A tyrosine on one of the target's helices lay at the heart of this site, offering both a ring to pack against and a hydroxyl for hydrogen bonding. The target was a core-binding (CB) domain-containing protein from Actinomycetes, possibly just one domain of it, and the binder was a 119-residue nanobody.

Target sequence: MTYLATILQSFFTDYVHTQRSLSANTIASYRDTWRIFIKHLTTLNRVCADELRLDHLDRATVTGFLAYLRDVRANTAATRNHRLTAIRSLLAYALPDHPEYAETIRQILSIRPSKTATPTLAYLSEEGTDAGLGDI

Starting nanobody: QVQLVESGGGLVQAGGTLKLSCAASGSISRFVLVAWYRQAPGKQRELVASIDYLDDTNYADSVKGRFTISKDNAENTLYLRMNSLKPEDTAVYYCKATLILGDVKYDYWGQGTQVTVSS

Predicted starting complex, target first:
Amino acid sequence: MTYLATILQSFFTDYVHTQRSLSANTIASYRDTWRIFIKHLTTLNRVCADELRLDHLDRATVTGFLAYLRDVRANTAATRNHRLTAIRSLLAYALPDHPEYAETIRQILSIRPSKTATPTLAYLSEEGTDAGLGDI
Amino acid sequence: QVQLVESGGGLVQAGGTLKLSCAASGSISRFVLVAWYRQAPGKQRELVASIDYLDDTNYADSVKGRFTISKDNAENTLYLRMNSLKPEDTAVYYCKATLILGDVKYDYWGQGTQVTVSS
Repeated sequence: MTYLATILQSFFTDYVHTQRSLSANTIASYRDTWRIFIKHLTTLNRVCADELRLDHLDRATVTGFLAYLRDVRANTAATRNHRLTAIRSLLAYALPDHPEYAETIRQILSIRPSKTATPTLAYLSEEGTDAGLGDI
Repeated sequence: QVQLVESGGGLVQAGGTLKLSCAASGSISRFVLVAWYRQAPGKQRELVASIDYLDDTNYADSVKGRFTISKDNAENTLYLRMNSLKPEDTAVYYCKATLILGDVKYDYWGQGTQVTVSS
């Protein structure tokens, strides 16, 4: 039986630094997201953080967290997508070593990011081939 | 299902202190957000302070440094300590609690308690 804390420790002490070369700001953002998400999980499941396991996660738990971010924290779609990416990154990292959770992880990984506000540049809507001109 | 009952309002002189309480009645295990709102006569209801289940707080600019929101998880009670009260703080104060179940948000409101600050 593998606890979520063990996976988190491995992810943050090894994977993000050595295998993905993520920036310090991205790593800090992932840590902050997981800190908040752990509180969400412990609240829902009435367990201590060190007793959390991957089977405490499911699609509904993650979508409920995203709803909290939207409706209580008033996070932008961009911020919510960044926090979803932090959750997805750890689960993708964990999947090869935890095939017993593959279906649950797959369902969580299928959650679509929210659409973000895009600057209104007529160039994108008119041509498609001018997408680079609209990225400013 | 959830009832919120505010108490602790009343008449106080300017510069005084009050502590409002909001007790939930009914079967609620958790709130993701609890908040105090106020509404003065002829004005829109406005947020005063909020605290979520992660202890993230937010205060209106007009009350920062004077008011303190807190909660007691064991008693399922929300508090608002109001120091250095001004006549402009005169309003009906409402308790609000928010639940999120799955992806659905539920808001519950109390009936309000009057706070009157005399000059």

All structures and binding effects described here were computed, and none was measured. Numbering runs sequentially along each chain and follows no antibody scheme. Changed residues are always the nanobody's, and the residues they touch are the target's.

At the start, the nanobody's CDR2 loop met that tyrosine, Tyr68, along with the target's Lys39 and His40. CDR1 rested on the target's Val72, and CDR3 on Ala67 and Asp71. Each design was built on and compared with the baseline, the best design so far.

The first design made T98V+I100G in CDR3. Thr98 had no stable contact, while Ile100 packed against Ala67 and Asp71. It was predicted to bind more weakly and gave no reliable pose. Glycine has no side chain to replace that packing, a plausible cause, though the two changes were not separated.

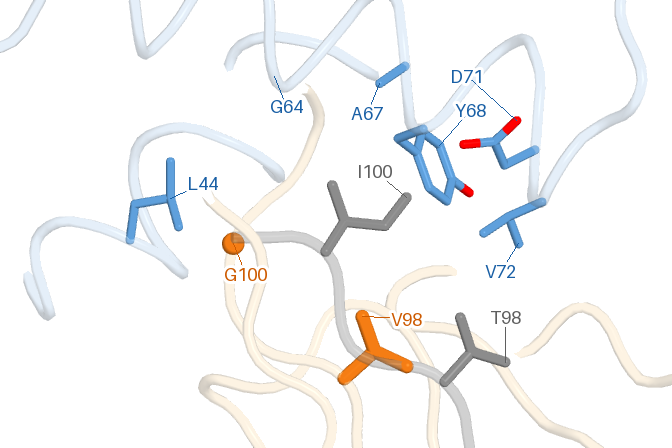
T98V+I100G near target Ala67, Tyr68 and Asp71, with old side chains in gray, new ones in orange and target residues in blue. These views use one predicted model apiece and draw its polar contacts as dashes; only those that persist from model to model count as bonds in the text.

R30K+Y53R changed Arg30 in CDR1, which had no steady partner, and Tyr53 in CDR2, which hydrogen-bonded to His40 and lay against both His40 and Tyr68. The design scored below the baseline, with its position uncertain. A flexible, charged arginine may have been a poor substitute for a ring among rings.

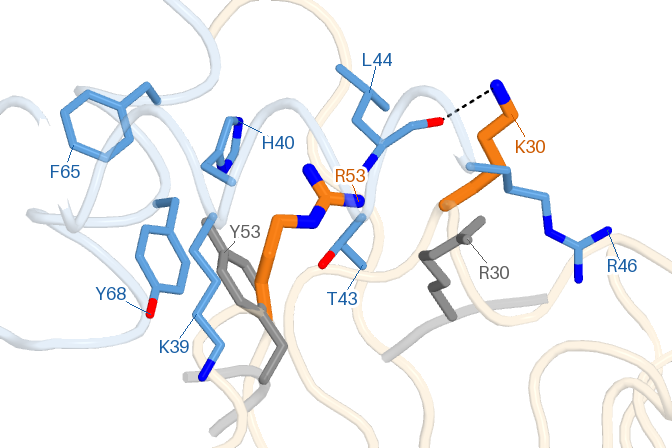
R30K+Y53R near target His40, Arg46 and Tyr68.

R30L+G102A again replaced Arg30, along with CDR3's Gly102, which only grazed Ala67. Predicted binding weakened, and no dependable pose emerged. Such sparse original contacts did not explain the loss.

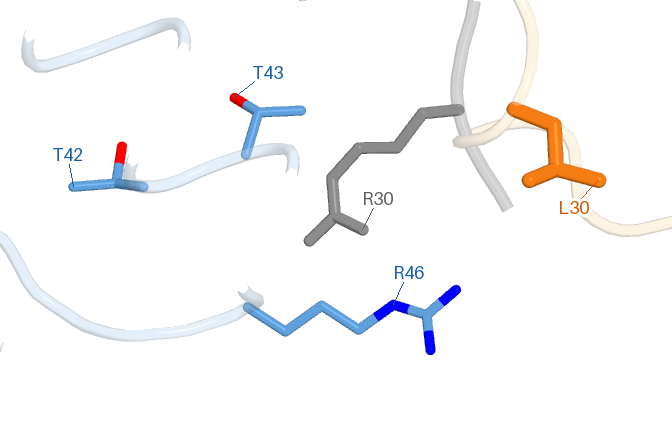
R30L near target Thr42, Thr43 and Arg46.

R30Y+L54S paired another change at Arg30 with one at CDR2's Leu54, which leaned on Lys39 and Tyr68. This design scored below the baseline and could not be placed confidently. Small, polar serine probably gave up leucine's hydrophobic packing, although losing Arg30 may also have mattered.

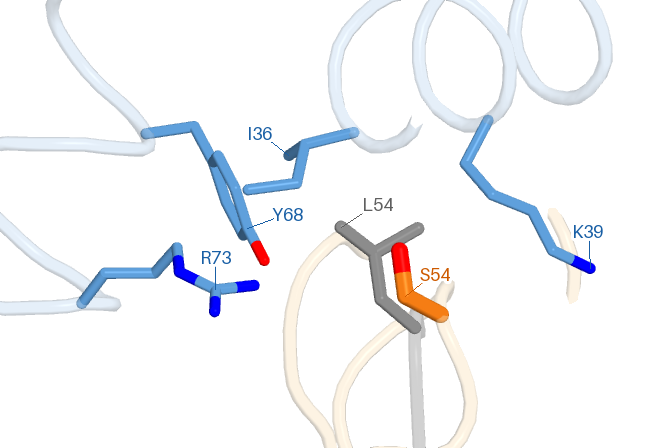
L54S near target Ile36, Lys39 and Tyr68.

D56E+I100L lengthened CDR2's Asp56, which brushed Arg73, and moved the branch point of Ile100, which sat on Ala67 and Asp71. The pair was predicted to bind more weakly, with no clear pose. Both changes preserved chemical character, so shape may have mattered at one position or both.

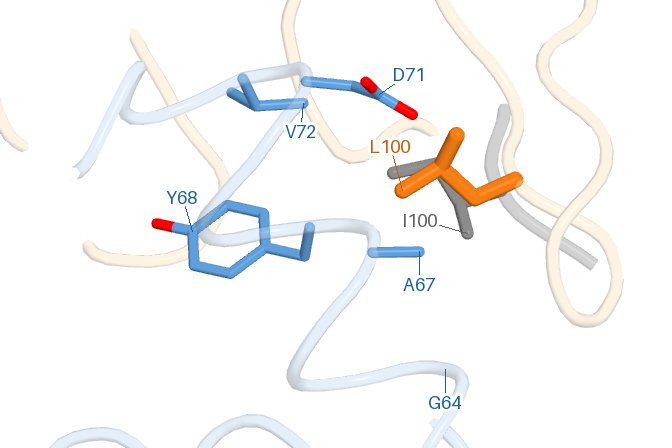
I100L near target Ala67, Tyr68 and Asp71, with the variant overlaid on the earlier design's pose.

K105R changed a CDR3 lysine that packed against Asp71. It scored level with the baseline and was not kept. Arginine made only glancing contact with Asp71, but it preserved a positive charge beside that acid, which perhaps sufficed.

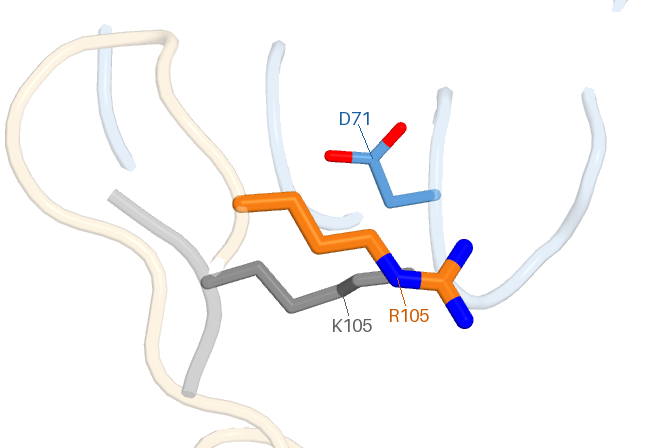
K105R beside target Asp71.

S29T+L54I altered CDR1's Ser29, then without a stable contact, and Leu54, which rested on Lys39 and Tyr68. The design scored below the baseline. Its pose was too uncertain to show why these modest changes hurt.

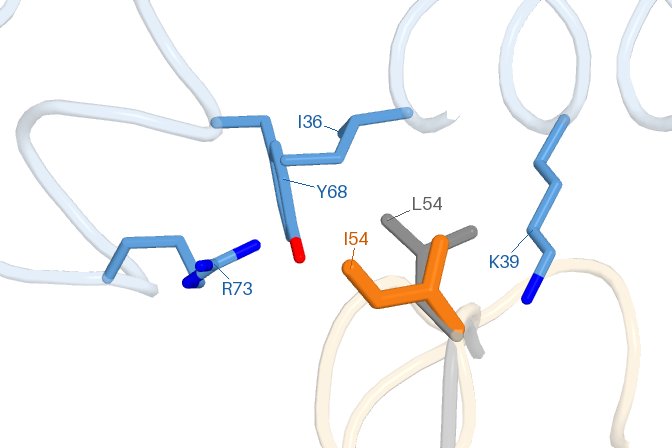
L54I near target Ile36, Lys39 and Tyr68, with the variant superimposed on the earlier design's pose.

Y53H acted alone on the tyrosine that hydrogen-bonded to His40 and packed against His40 and Tyr68. It was predicted to bind more tightly and became the baseline. Histidine kept all those contacts and added packing on Thr43. Its smaller ring, still able to hydrogen-bond, probably fitted better between the two helices.

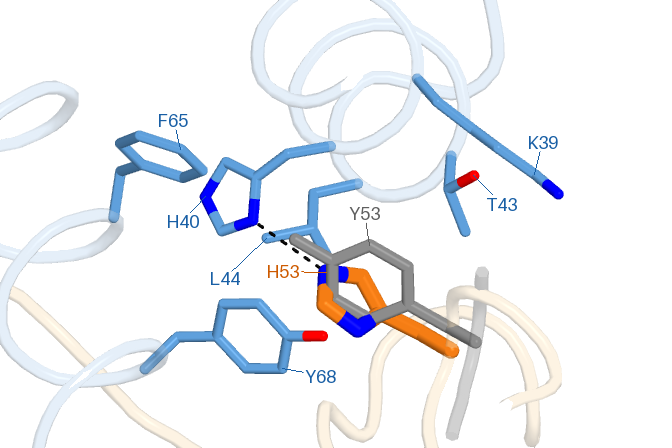
Y53H among target His40, Thr43, Leu44 and Tyr68.

S27W+L33R changed two CDR1 residues: Ser27, which skimmed Arg46, and Leu33, which lay on Val72. The design scored far below the baseline and had no trustworthy pose. Setting a charge against hydrophobic Val72 was a likely cost, though tryptophan's bulk could have contributed.

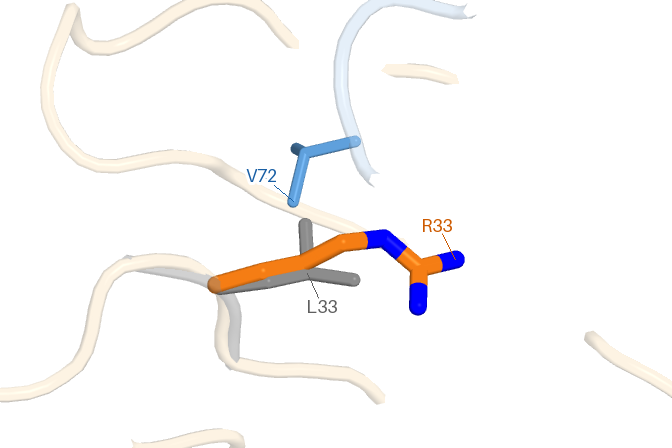
L33R beside target Val72, with the variant overlaid on the earlier design's pose.

S27L+L54I revisited Ser27, at the edge of Arg46, and Leu54, against Lys39 and Tyr68. Tighter binding was predicted, and both changes were carried forward. Leu27 still only grazed Arg46, while Ile54 packed on Ile36 and Lys39, plausibly a better hydrophobic match. L54I had earlier been part of a losing pair, so its partner change or the presence of His53 may have made the difference.

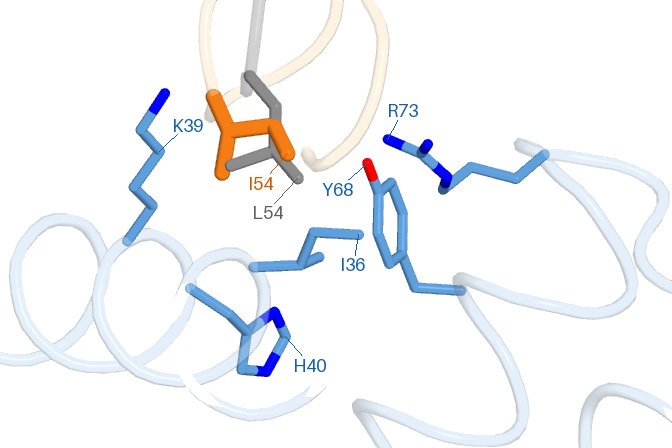
L54I near target Ile36, Lys39, His40 and Tyr68.

H53L+I54W replaced two CDR2 neighbors. His53 by now hydrogen-bonded to His40, made a backbone hydrogen bond with Thr43, and packed on Thr43, Leu44 and Tyr68. Ile54 touched Ile36 and Lys39. The design was predicted to bind much more weakly. The nanobody took a different pose, with Leu53 on Gln9 and Trp54 against Ala5, Leu8, Arg35, Ile38 and Ala49. Losing a polar ring while adding bulk next door probably spoiled the original fit.

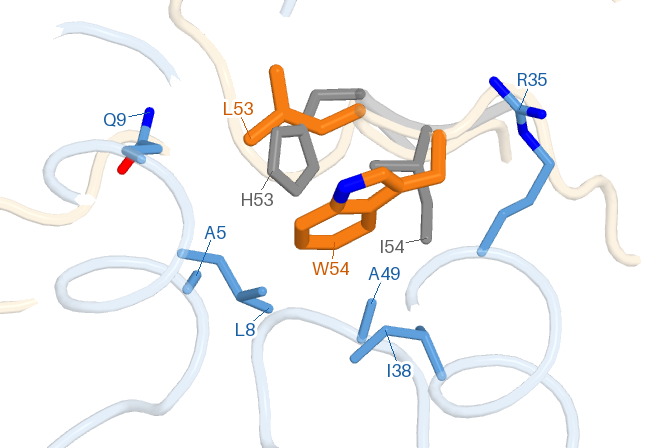
H53L+I54W near target Leu8, Gln9, Arg35 and Ile38, with the old binder overlaid on the new pose.

H53F+D103E changed the same histidine and CDR3's Asp103, which had a backbone hydrogen bond with Arg70. It scored far below the baseline. The pose shifted, putting Phe53 on Ala5, Leu8, Ile38 and Ala49, while Glu103 hydrogen-bonded to the backbone of Met1. Phenylalanine's ring cannot form the hydrogen bond to His40, suggesting that aromatic character alone was insufficient, though D103E may have shared the blame.

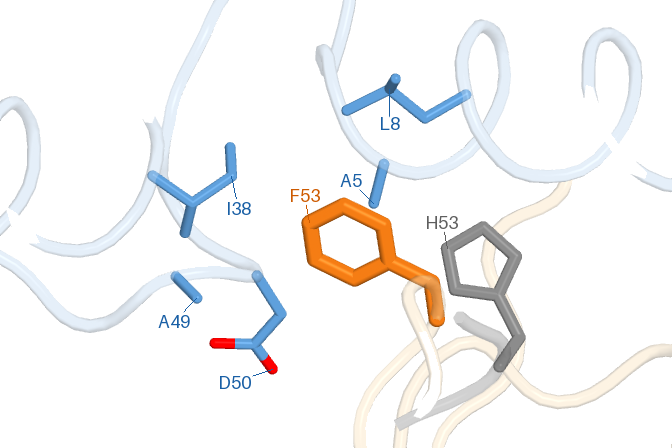
H53F near target Ala5, Leu8, Ile38 and Ala49, with the old binder superimposed on the new pose.

S29T+T98I changed Ser29, which in this baseline hydrogen-bonded to Arg46, and Thr98, which still lacked a steady contact. The design scored above the baseline and replaced it. Thr29 packed on Thr43, and Ile98 lightly touched Val72. The added nonpolar contact may have outweighed losing both the Arg46 hydrogen bond and a salt bridge between the nanobody's Asp56 and the target's Arg73. Neither change could be credited alone, and S29T had lost in an earlier pairing.

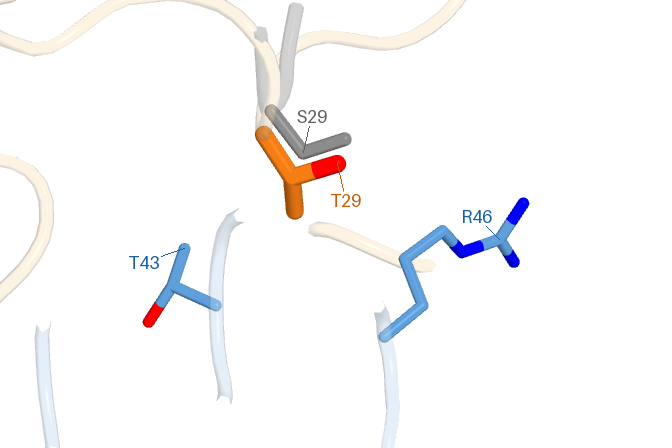
S29T near target Thr43 and Arg46.

I54F+D103N replaced Ile54, seated on Ile36 and Lys39, and Asp103, with its backbone hydrogen bond to Arg70. Much weaker binding was predicted. In an altered pose, Phe54 lay against Leu8, Phe12, Arg31, Trp34 and Arg35, and Asn103 skimmed the target's first three residues. As with tryptophan, a large ring at position 54 may not have fitted the original site, though removing Asp103's charge could also have counted.

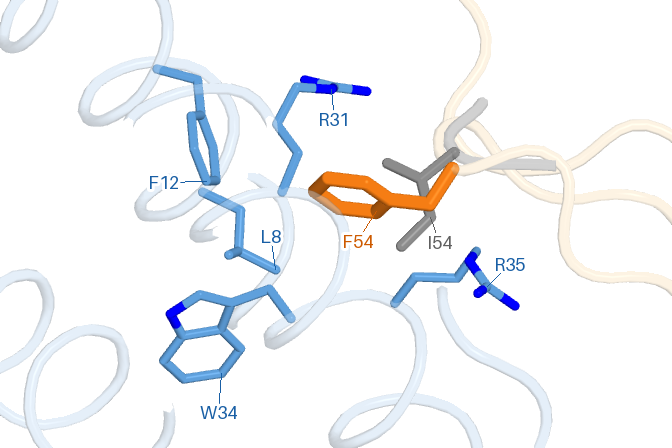
I54F near target Leu8, Phe12, Trp34 and Arg35, with the old binder overlaid on the new pose.

D55Y changed a CDR2 aspartate with no stable target contact. It scored below the baseline. Tyrosine found no steady partner either, so the contacts left this result unexplained.

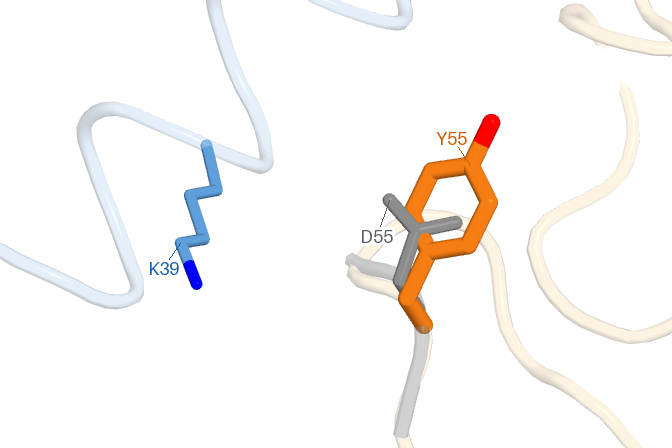
D55Y near target Lys39.

D52V+D55E combined another change at Asp55 with one at CDR2's Asp52, which hydrogen-bonded to Tyr68 and packed against it. The design was predicted to bind far more weakly. The nanobody moved, leaving Val52 just brushing Ala49 and Glu55 brushing Arg35. Valine's side chain cannot hydrogen-bond, so an anchor on Tyr68 was probably lost.

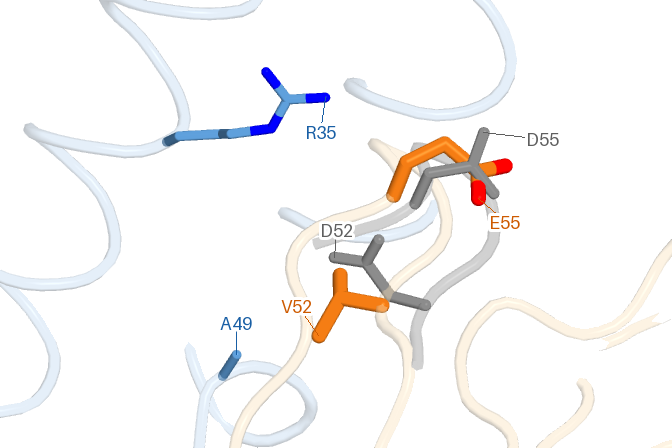
D52V+D55E near target Arg35 and Ala49, with the old binder superimposed on the new pose.

D52I+H53S changed Asp52, bonded to Tyr68, and His53, held among His40, Thr43, Leu44 and Tyr68. It scored far below the baseline. In a different pose, Ile52 grazed Ile38 and Ala49, and Ser53 rested on Gln9. Removing both the carboxylate and the ring likely left too little to hold CDR2 in place.

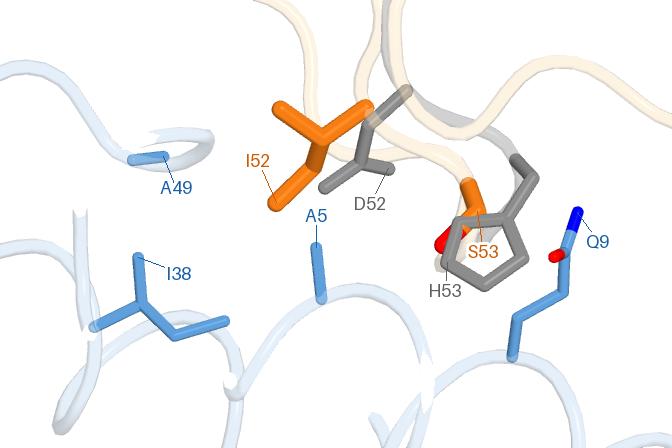
D52I+H53S near target Gln9, Ile38 and Ala49, with the old binder overlaid on the new pose.

The best design overall carried S27L+S29T+Y53H+L54I+T98I. It was predicted to bind much more tightly than the starting nanobody, with moderate confidence in the modelled interface.

Final nanobody: QVQLVESGGGLVQAGGTLKLSCAASGLITRFVLVAWYRQAPGKQRELVASIDHIDDTNYADSVKGRFTISKDNAENTLYLRMNSLKPEDTAVYYCKAILILGDVKYDYWGQGTQVTVSS

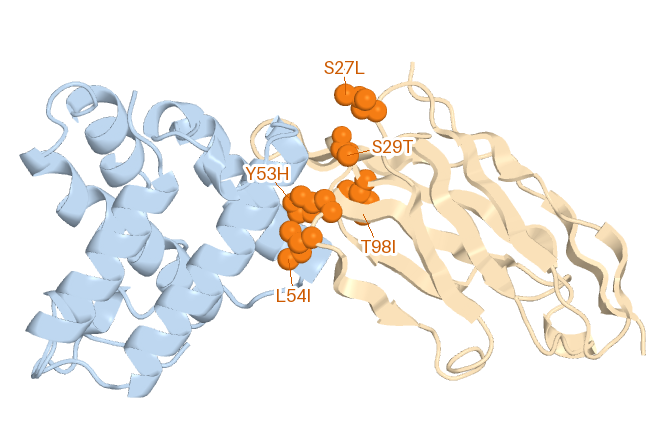
The whole final complex, with the target in pale blue, the binder in pale orange and side chains that differ from the start as orange spheres.

For this target, the predictions favored an interface centered on CDR2: aspartate at position 52 to hydrogen-bond with the target's Tyr68, a compact polar ring at 53 to bond with His40 and pack on Thr43, Leu44 and Tyr68, and a medium aliphatic side chain at 54 against Ile36 and Lys39. Histidine at 53 was the only gain traced to a single change.

Around that center, the favored design placed the nanobody's Leu27 on Arg46, Thr29 on Thr43, Val32 on Tyr68, Leu33 on Val72, and Ile100 on Ala67 and Tyr68. Its Asp103 made a backbone hydrogen bond with Arg70, and either lysine or arginine served at 105, beside Asp71.

The predictions disfavored nonpolar residues at 52, side chains other than a polar ring at 53, serine or large rings at 54, tyrosine at 55, arginine at 33, and replacements for Arg30, Ile100 or Asp103. Except for D55Y, those warnings came from paired changes and remained tentative for any one position.